The target is the bacterial crossover junction endodeoxyribonuclease RuvC.

Target sequence: MIILGIDPGLERIGYGVIRREGSKLTPIAYGLIQTPRISVPDRVRLIHEQVLEIIDLHHPDSIATERLLFTVNKTTAMDVAKALGVILLASSLRGLPWAEYSPPEVKQSVVGNGNADKKQVQFMVQRILGLEKPPKPDDVADALAIAITHAFRSRIVIPA

Starting minibinder sequence: MLKLMLKRSWGQFEYRVYKIKVGDRIIEIRLLYNKKKNTVWVQISEFTEEGIQLGEPFEADIKL

This is the structural model for those sequences.
Amino acid sequence: MIILGIDPGLERIGYGVIRREGSKLTPIAYGLIQTPRISVPDRVRLIHEQVLEIIDLHHPDSIATERLLFTVNKTTAMDVAKALGVILLASSLRGLPWAEYSPPEVKQSVVGNGNADKKQVQFMVQRILGLEKPPKPDDVADALAIAITHAFRSRIVIPA
Amino acid sequence: MLKLMLKRSWGQFEYRVYKIKVGDRIIEIRLLYNKKKNTVWVQISEFTEEGIQLGEPFEADIKL
């Protein structure tokens, strides 16, 4: 089972592709999507194009993103929602099932503590995936953490 | 050899993605040309052959 995890944003979007084989999780690919300082419609178009490239290159069986929670910073949440919309469109265009996980769910799954800090998450992502170095930048580490969470929490889909 | 992977155009923009294999590395070059401002946003990324990004991408905005 191949899982694509995405940490959404308008300027910087982390992605991570992992393989689950029983209890074993291995990294396939990961990196950063960046967009120039142009209008939001053009930025989300570039995000959509790059997400489709990743899907078409790695052929994931499912996609996982962070669940957007409305907080005090509503402007940032609205920008993330725009990016998330085009990411979900890419998933639909390729027939991929998708899941969302809240930040506490991700932290609980990866660290065992729903209130873990960023460094604890990065350390555990490194150990779970057997990486030589902690993944950087934070956006990439977060995307891998989302993918790991989906691998641990996903149900086996029984074909109809 | 430098390979054109994607070409798109919309409004004032022309977008191109190139890849080149250099030894065991993949170099990816993304260009967004703005015809109205005559500028190019350039992104250069380095990956392992597997697809792991090495370091942060180089970015620049260039006035032509």
């Amino acid at each position: 089972m191949i899982i694509l995890g995405i940490d959404p944003g308008l300027e910087r979007i982390g992605y991570g592709v992992i393989r689950r084989e029983g209890s074993k999780l291995t990294p396939i690919a990961y990196g950063l999507i960046q967009t120039p300082r142009i209008s939001v419609p053009d930025r989300v178009r570039l995000i959509h194009e790059q997400v489709l490239e990743i899907i078409d290159l790695h052929h994931p069986d499912s996609i996982a993103t962070e669940r957007l929670l409305f907080t005090v910073n509503k402007t940032t949440a609205m920008d993330v929602a725009k990016a998330l919309g085009v990411i979900l469109l890419a998933s639909s265009l390729r027939g991929l099932p998708w899941a969302e996980y809240s930040p506490p769910e991700v932290k609980q799954s990866v660290v065992g503590n729903g209130n873990a800090d960023k460094k604890q998450v990065q350390f555990m992502v490194q150990r779970i995936l057997g990486l030589e170095k902690p993944p950087k930048p934070d956006d990439v580490a977060d995307a891998l953490a989302i993918a790991i969470t989906h691998a641990f929490r996903s149900r086996i889909v029984i074909p109809a | 050899m430098l390979k054109l992977m994607l070409k798109r155009s919309w409004g004032q923009f022309e977008y191109r993605v190139y890849k080149i294999k250099v030894g065991d590395r993949i170099i990816e070059i993304r260009l967004l040309y703005n015809k109205k401002k005559n500028t190019v946003w350039v992104q250069i990324s380095e990956f392992t052959e597997e697809g792991i990004q090495l370091g942060e991408p180089f970015e620049a905005d260039i006035k032509l």

All structures and binding effects described here are computed, not measured.

The first candidate, V17N, seems to leave predicted affinity intact. On the binder's second strand, valine only grazes E53 of a target helix, whereas asparagine hydrogen-bonds to it. The bond may merely repay the cost of taking both polar groups out of water. The starting design remains the current lead.

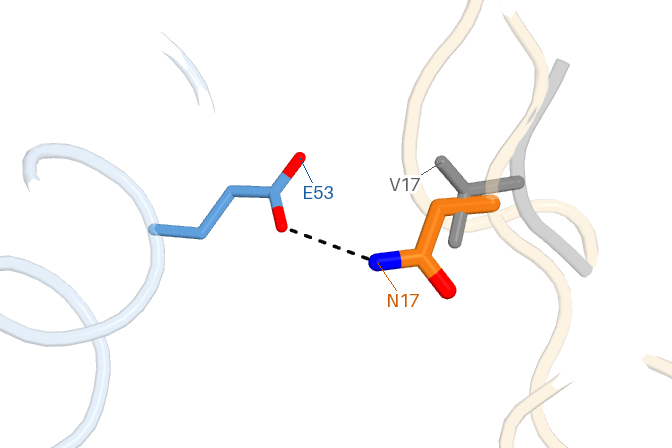
V17N beside target E53, with the old side chain in gray, the new one in orange and the target in blue. Throughout, dashed lines are the polar contacts of just the one model drawn; the text counts only contacts that most of the models share.

Once R30V is made, the modelled interaction is preserved at about the level of the current lead, which stays in place. The third-strand arginine lies against target Q50 and forms a salt bridge with target E53; valine keeps neither contact. Binder Q43 gains a hydrogen bond to the backbone of target Q34, which may offset the loss.

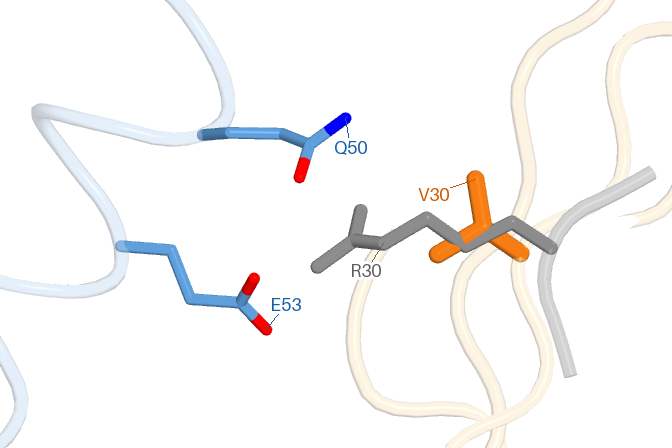
R30V with target Q50 and E53.

For N34D, the computation gives essentially unaltered binding. Neither side chain at this third-strand position has a lasting contact with the target, so the added charge probably has little to act on. The substitution is not kept.

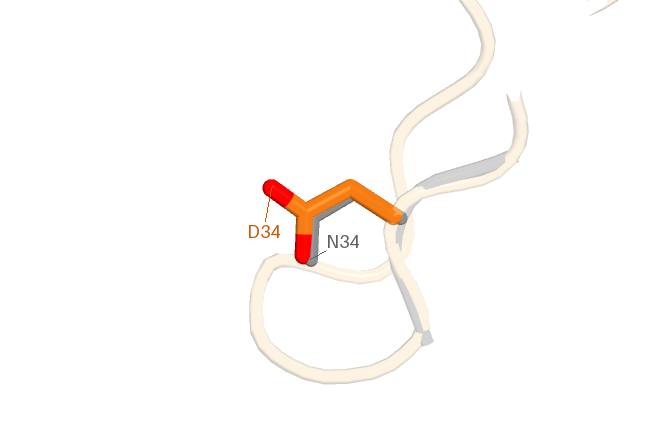
N34D, with no target residue near enough to be drawn.

W10Y+R30E seems to diminish predicted affinity. In the current lead, first-strand W10 hydrogen-bonds to target D42 and rests against target R45 and L46. The candidate cannot be placed reliably, so its contacts are unknown. Tyrosine may cover this patch less well, and glutamate may repel target E53, but the two effects cannot be separated.

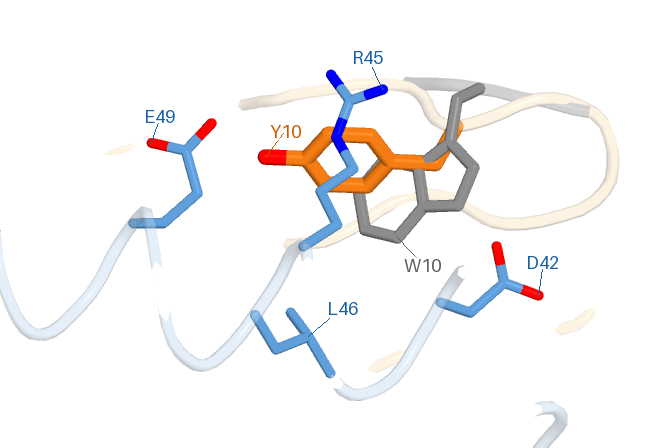
W10Y laid onto the current lead's pose, with target D42, R45, L46 and E49.

Once I52M is made, the predicted interaction is greatly strengthened. Isoleucine in this binder loop touches target Y30, while methionine also reaches P27 and I28 on the same target strand. Its longer, flexible, unbranched chain probably settles along surface that isoleucine cannot cover. This candidate becomes the current lead.

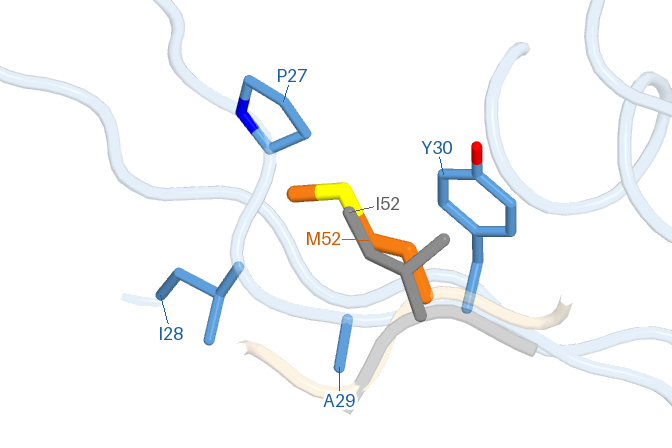
I52M with target P27, I28, A29 and Y30.

W41E is computed to bind far more weakly. Tryptophan on the fourth strand spans target Q34, T35 and P36, of which glutamate retains only P36. Binder Q43 shifts its hydrogen bond to the backbone of target Q34, and binder W10 and L32 gain packing against target D42 and I38, respectively. These adjustments apparently cannot replace a broad aromatic face.

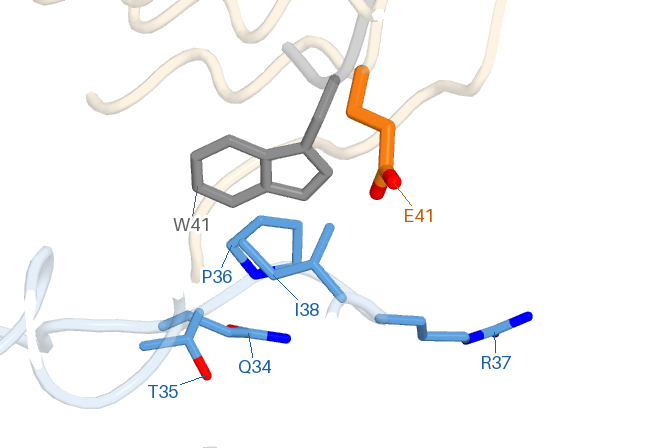
W41E with the target segment from Q34 to I38.

W10F+E50D appears to lower predicted affinity. Phenylalanine lies against target D42, R45 and L46 but lacks the ring NH that bonds to D42. At binder loop position 50, either acid only brushes target I28 and A29. The missing hydrogen bond is the likelier cause, although the pair does not isolate it.

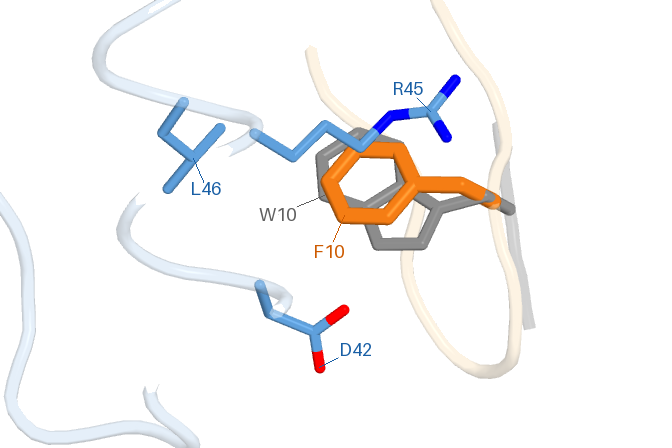
W10F with target D42, R45 and L46.

With M52Y in place, the modelled interaction is undermined. Tyrosine keeps methionine's contacts with target P27, I28 and Y30, adds A29, and hydrogen-bonds to the backbone of P27. The contacts do not explain the decline; perhaps the rigid ring fits less comfortably than a pliable chain. Methionine stays.

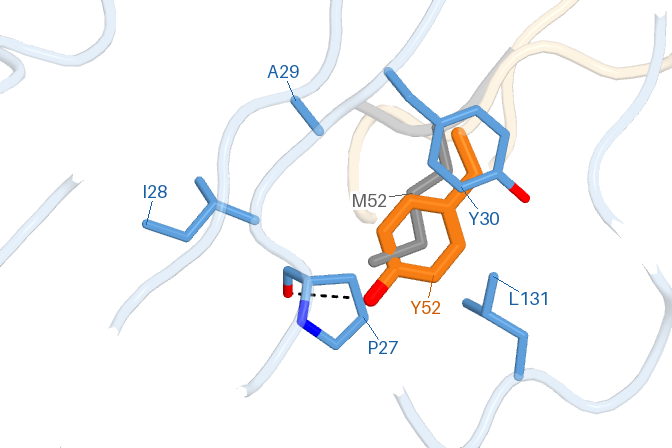
M52Y with target P27, I28, A29, Y30 and L131.

The computation for F13L+E50S gives much weaker binding. In the current lead, second-strand F13 sits against target I38 and D42, while binder E50 is at the fringe of the interface. No dependable bound arrangement emerges for the candidate. Loss of the aromatic ring is a plausible cause, but removal of the charge may contribute.

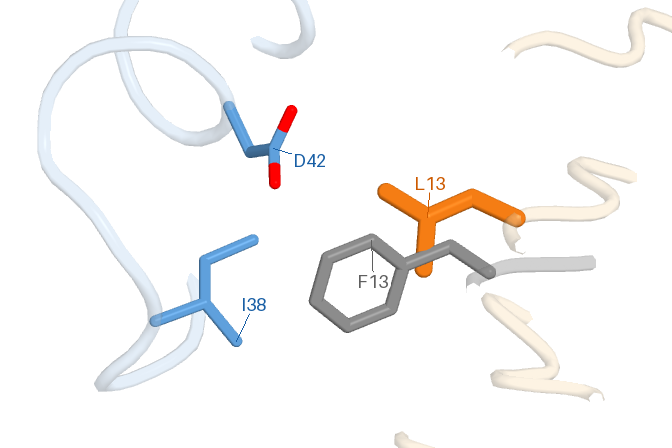
F13L with target I38 and D42.

E28S+P57G seems to enhance predicted affinity. Binder position 28, on the third strand, has no persistent target contact before or after, and glycine gives up the loop proline's contact with target L32. The contacts therefore do not account for the gain. A freer loop or a change in charge might, but neither substitution can be credited alone. Both pass into the current lead.

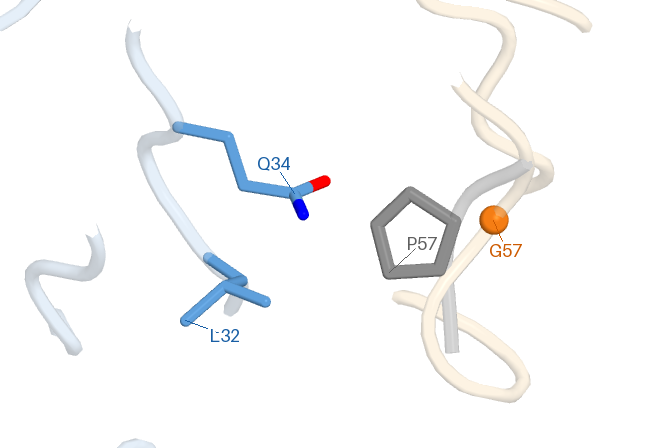
P57G with target L32 and Q34.

Once Q43L+E59S is introduced, the predicted interaction is strengthened. Binder Q43 and E59, on the fourth and fifth strands, both hydrogen-bond to target Q34. Leucine instead packs against Q34, and serine disengages. The backbone of binder E56 gains a hydrogen bond to Q34, while binder R30 loses one to target Q50. Q34 may be better served by a nonpolar neighbor and a backbone partner than by mobile polar side chains. The pair is carried forward.

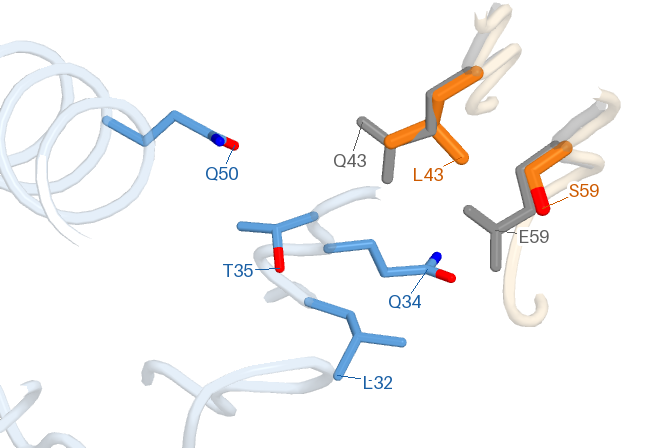
Q43L+E59S with target L32, Q34, T35 and Q50.

R30T is computed to bind more weakly than the current lead. Threonine loses the contact with target Q50 and the salt bridge to target E53, although binder L32 now touches target L46. Valine loses the same contacts without penalty in the starting design. There, binder Q43 gains a hydrogen bond that the L43 side chain cannot make, so the difference may reflect the background as well as the replacement.

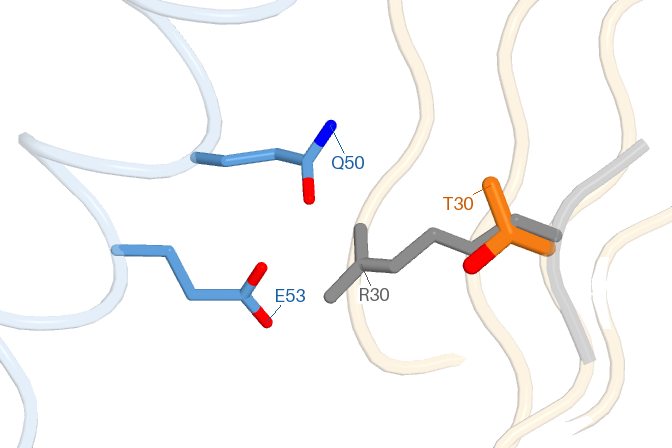
R30T with target Q50 and E53.

W10Y+W41Q seems to diminish predicted affinity sharply. The candidate replaces both the tryptophan on the target helix at D42, R45 and L46 and the one across target Q34 to P36. Its placement is too uncertain to assign new contacts. Shrinking both side chains probably removes too much packing, though the share of each is unknown.

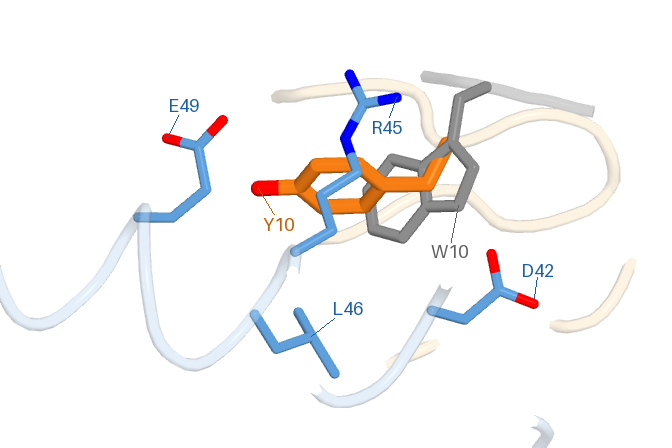
W10Y superimposed on the current lead's pose, near target D42, R45, L46 and E49.

Once W10D+Y15W is made, the modelled interaction is severely undermined. Aspartate forms a salt bridge with target R45 but gives up tryptophan's packing and its hydrogen bond to target D42. On the second strand, binder Y15 touches target L46; W15 extends this to R45 and E49, while binder R8 loses its packing against E49. An ion pair and a larger ring nearby apparently do not replace W10, though W15 may carry its own cost.

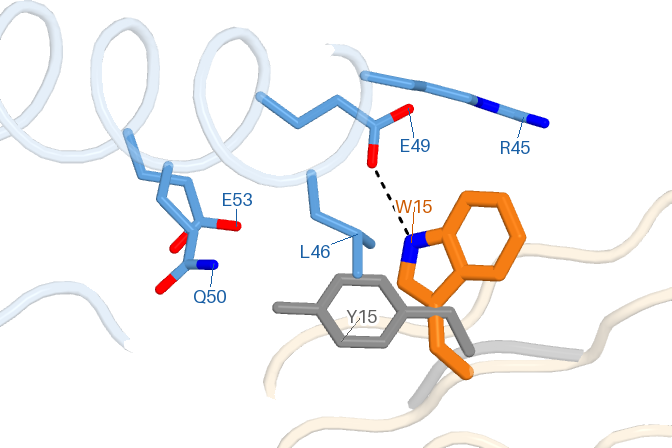
Y15W with target R45, L46, E49, Q50 and E53.

For F13Y+W41E, computed binding is far weaker. Tyrosine keeps the contact with target D42 but loses I38, and glutamate again reaches only target P36. The backbone hydrogen bond to target Q34 moves from binder E56 to G57. Since W41E alone is very damaging in an earlier lead, it could explain the result, leaving the effect of F13Y unresolved.

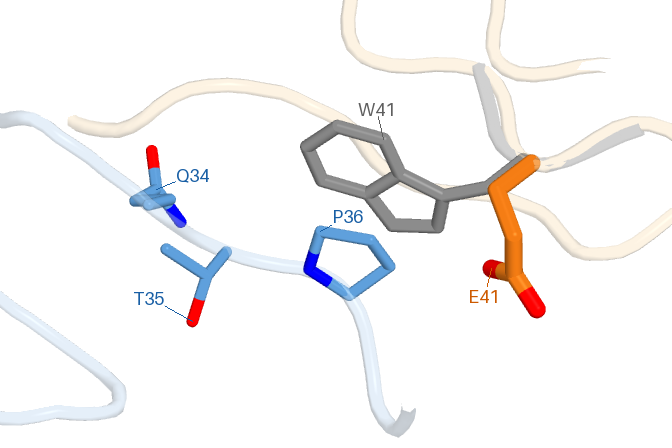
W41E with target Q34, T35 and P36.

L43F+G51Q appears to reduce predicted affinity greatly. Phenylalanine lies against target Q34, as leucine does. In the binder loop, glutamine keeps glycine's main-chain hydrogen bond with target Y30 and adds contact with target H58, while binder S59 gains a hydrogen bond to Q34. These contacts offer no explanation. Crowding by the ring or strain in a loop suited to glycine is possible.

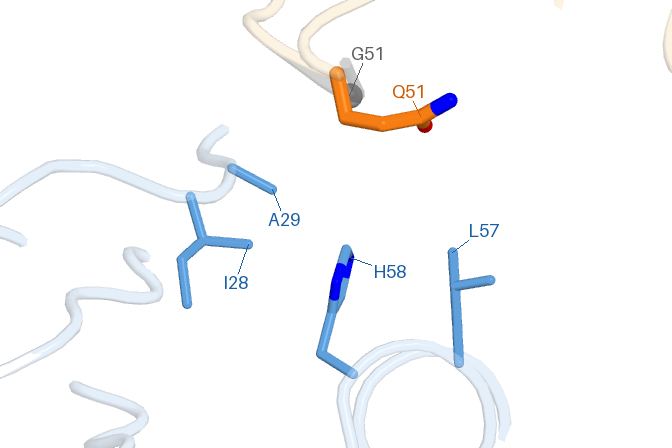
G51Q with target I28, A29, L57 and H58.

The best design overall carries E28S+Q43L+I52M+P57G+E59S. It is predicted to bind far better than the starting design, and its interface is modelled with confidence.

Final sequence: MLKLMLKRSWGQFEYRVYKIKVGDRIISIRLLYNKKKNTVWVLISEFTEEGMQLGEGFSADIKL

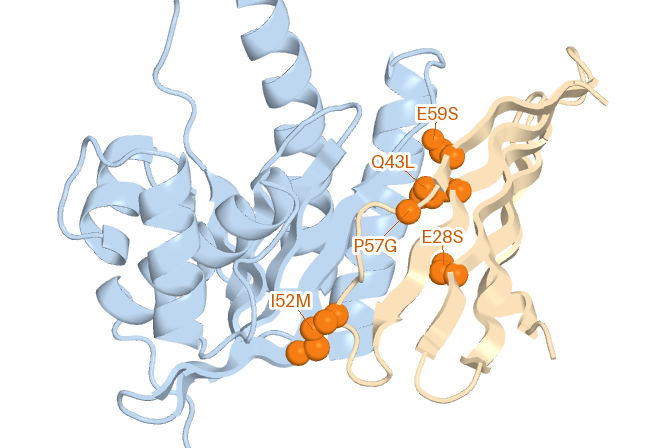
The final complex, with the target in pale blue, the binder in pale orange and side chains that differ from the start as orange spheres.

On the target helix, the predictions favor tryptophan at binder position 10, where it combines packing against R45 and L46 with a hydrogen bond to D42. Every candidate replacing it fares worse, although each also carries another substitution. Binder F13 and Y15 extend this aromatic surface over target I38, D42 and L46. Binder R8 and R30 pair with target E49 and E53, and R30 appears worth keeping in the final background.

Along the target's strand and the adjoining loop, the predictions favor flexible, nonpolar methionine at binder position 52 against P27, I28 and Y30, and a broad tryptophan at position 41 across Q34 to P36. Single substitutions support both preferences. Binder G51 and Q53 form main-chain hydrogen bonds with target Y30, while binder E56 pairs with target R12 and bonds through its backbone to target Q34. Binder L43 with S59, and S28 with G57, are favored as pairs.

The predictions argue against glutamate at binder position 41, tyrosine at 52, smaller side chains at 10, and the combinations F13L+E50S and L43F+G51Q. They favor well-fitted aromatic and nonpolar surfaces supported by backbone hydrogen bonds; an added contact or polar bond does not by itself promise tighter modelled binding.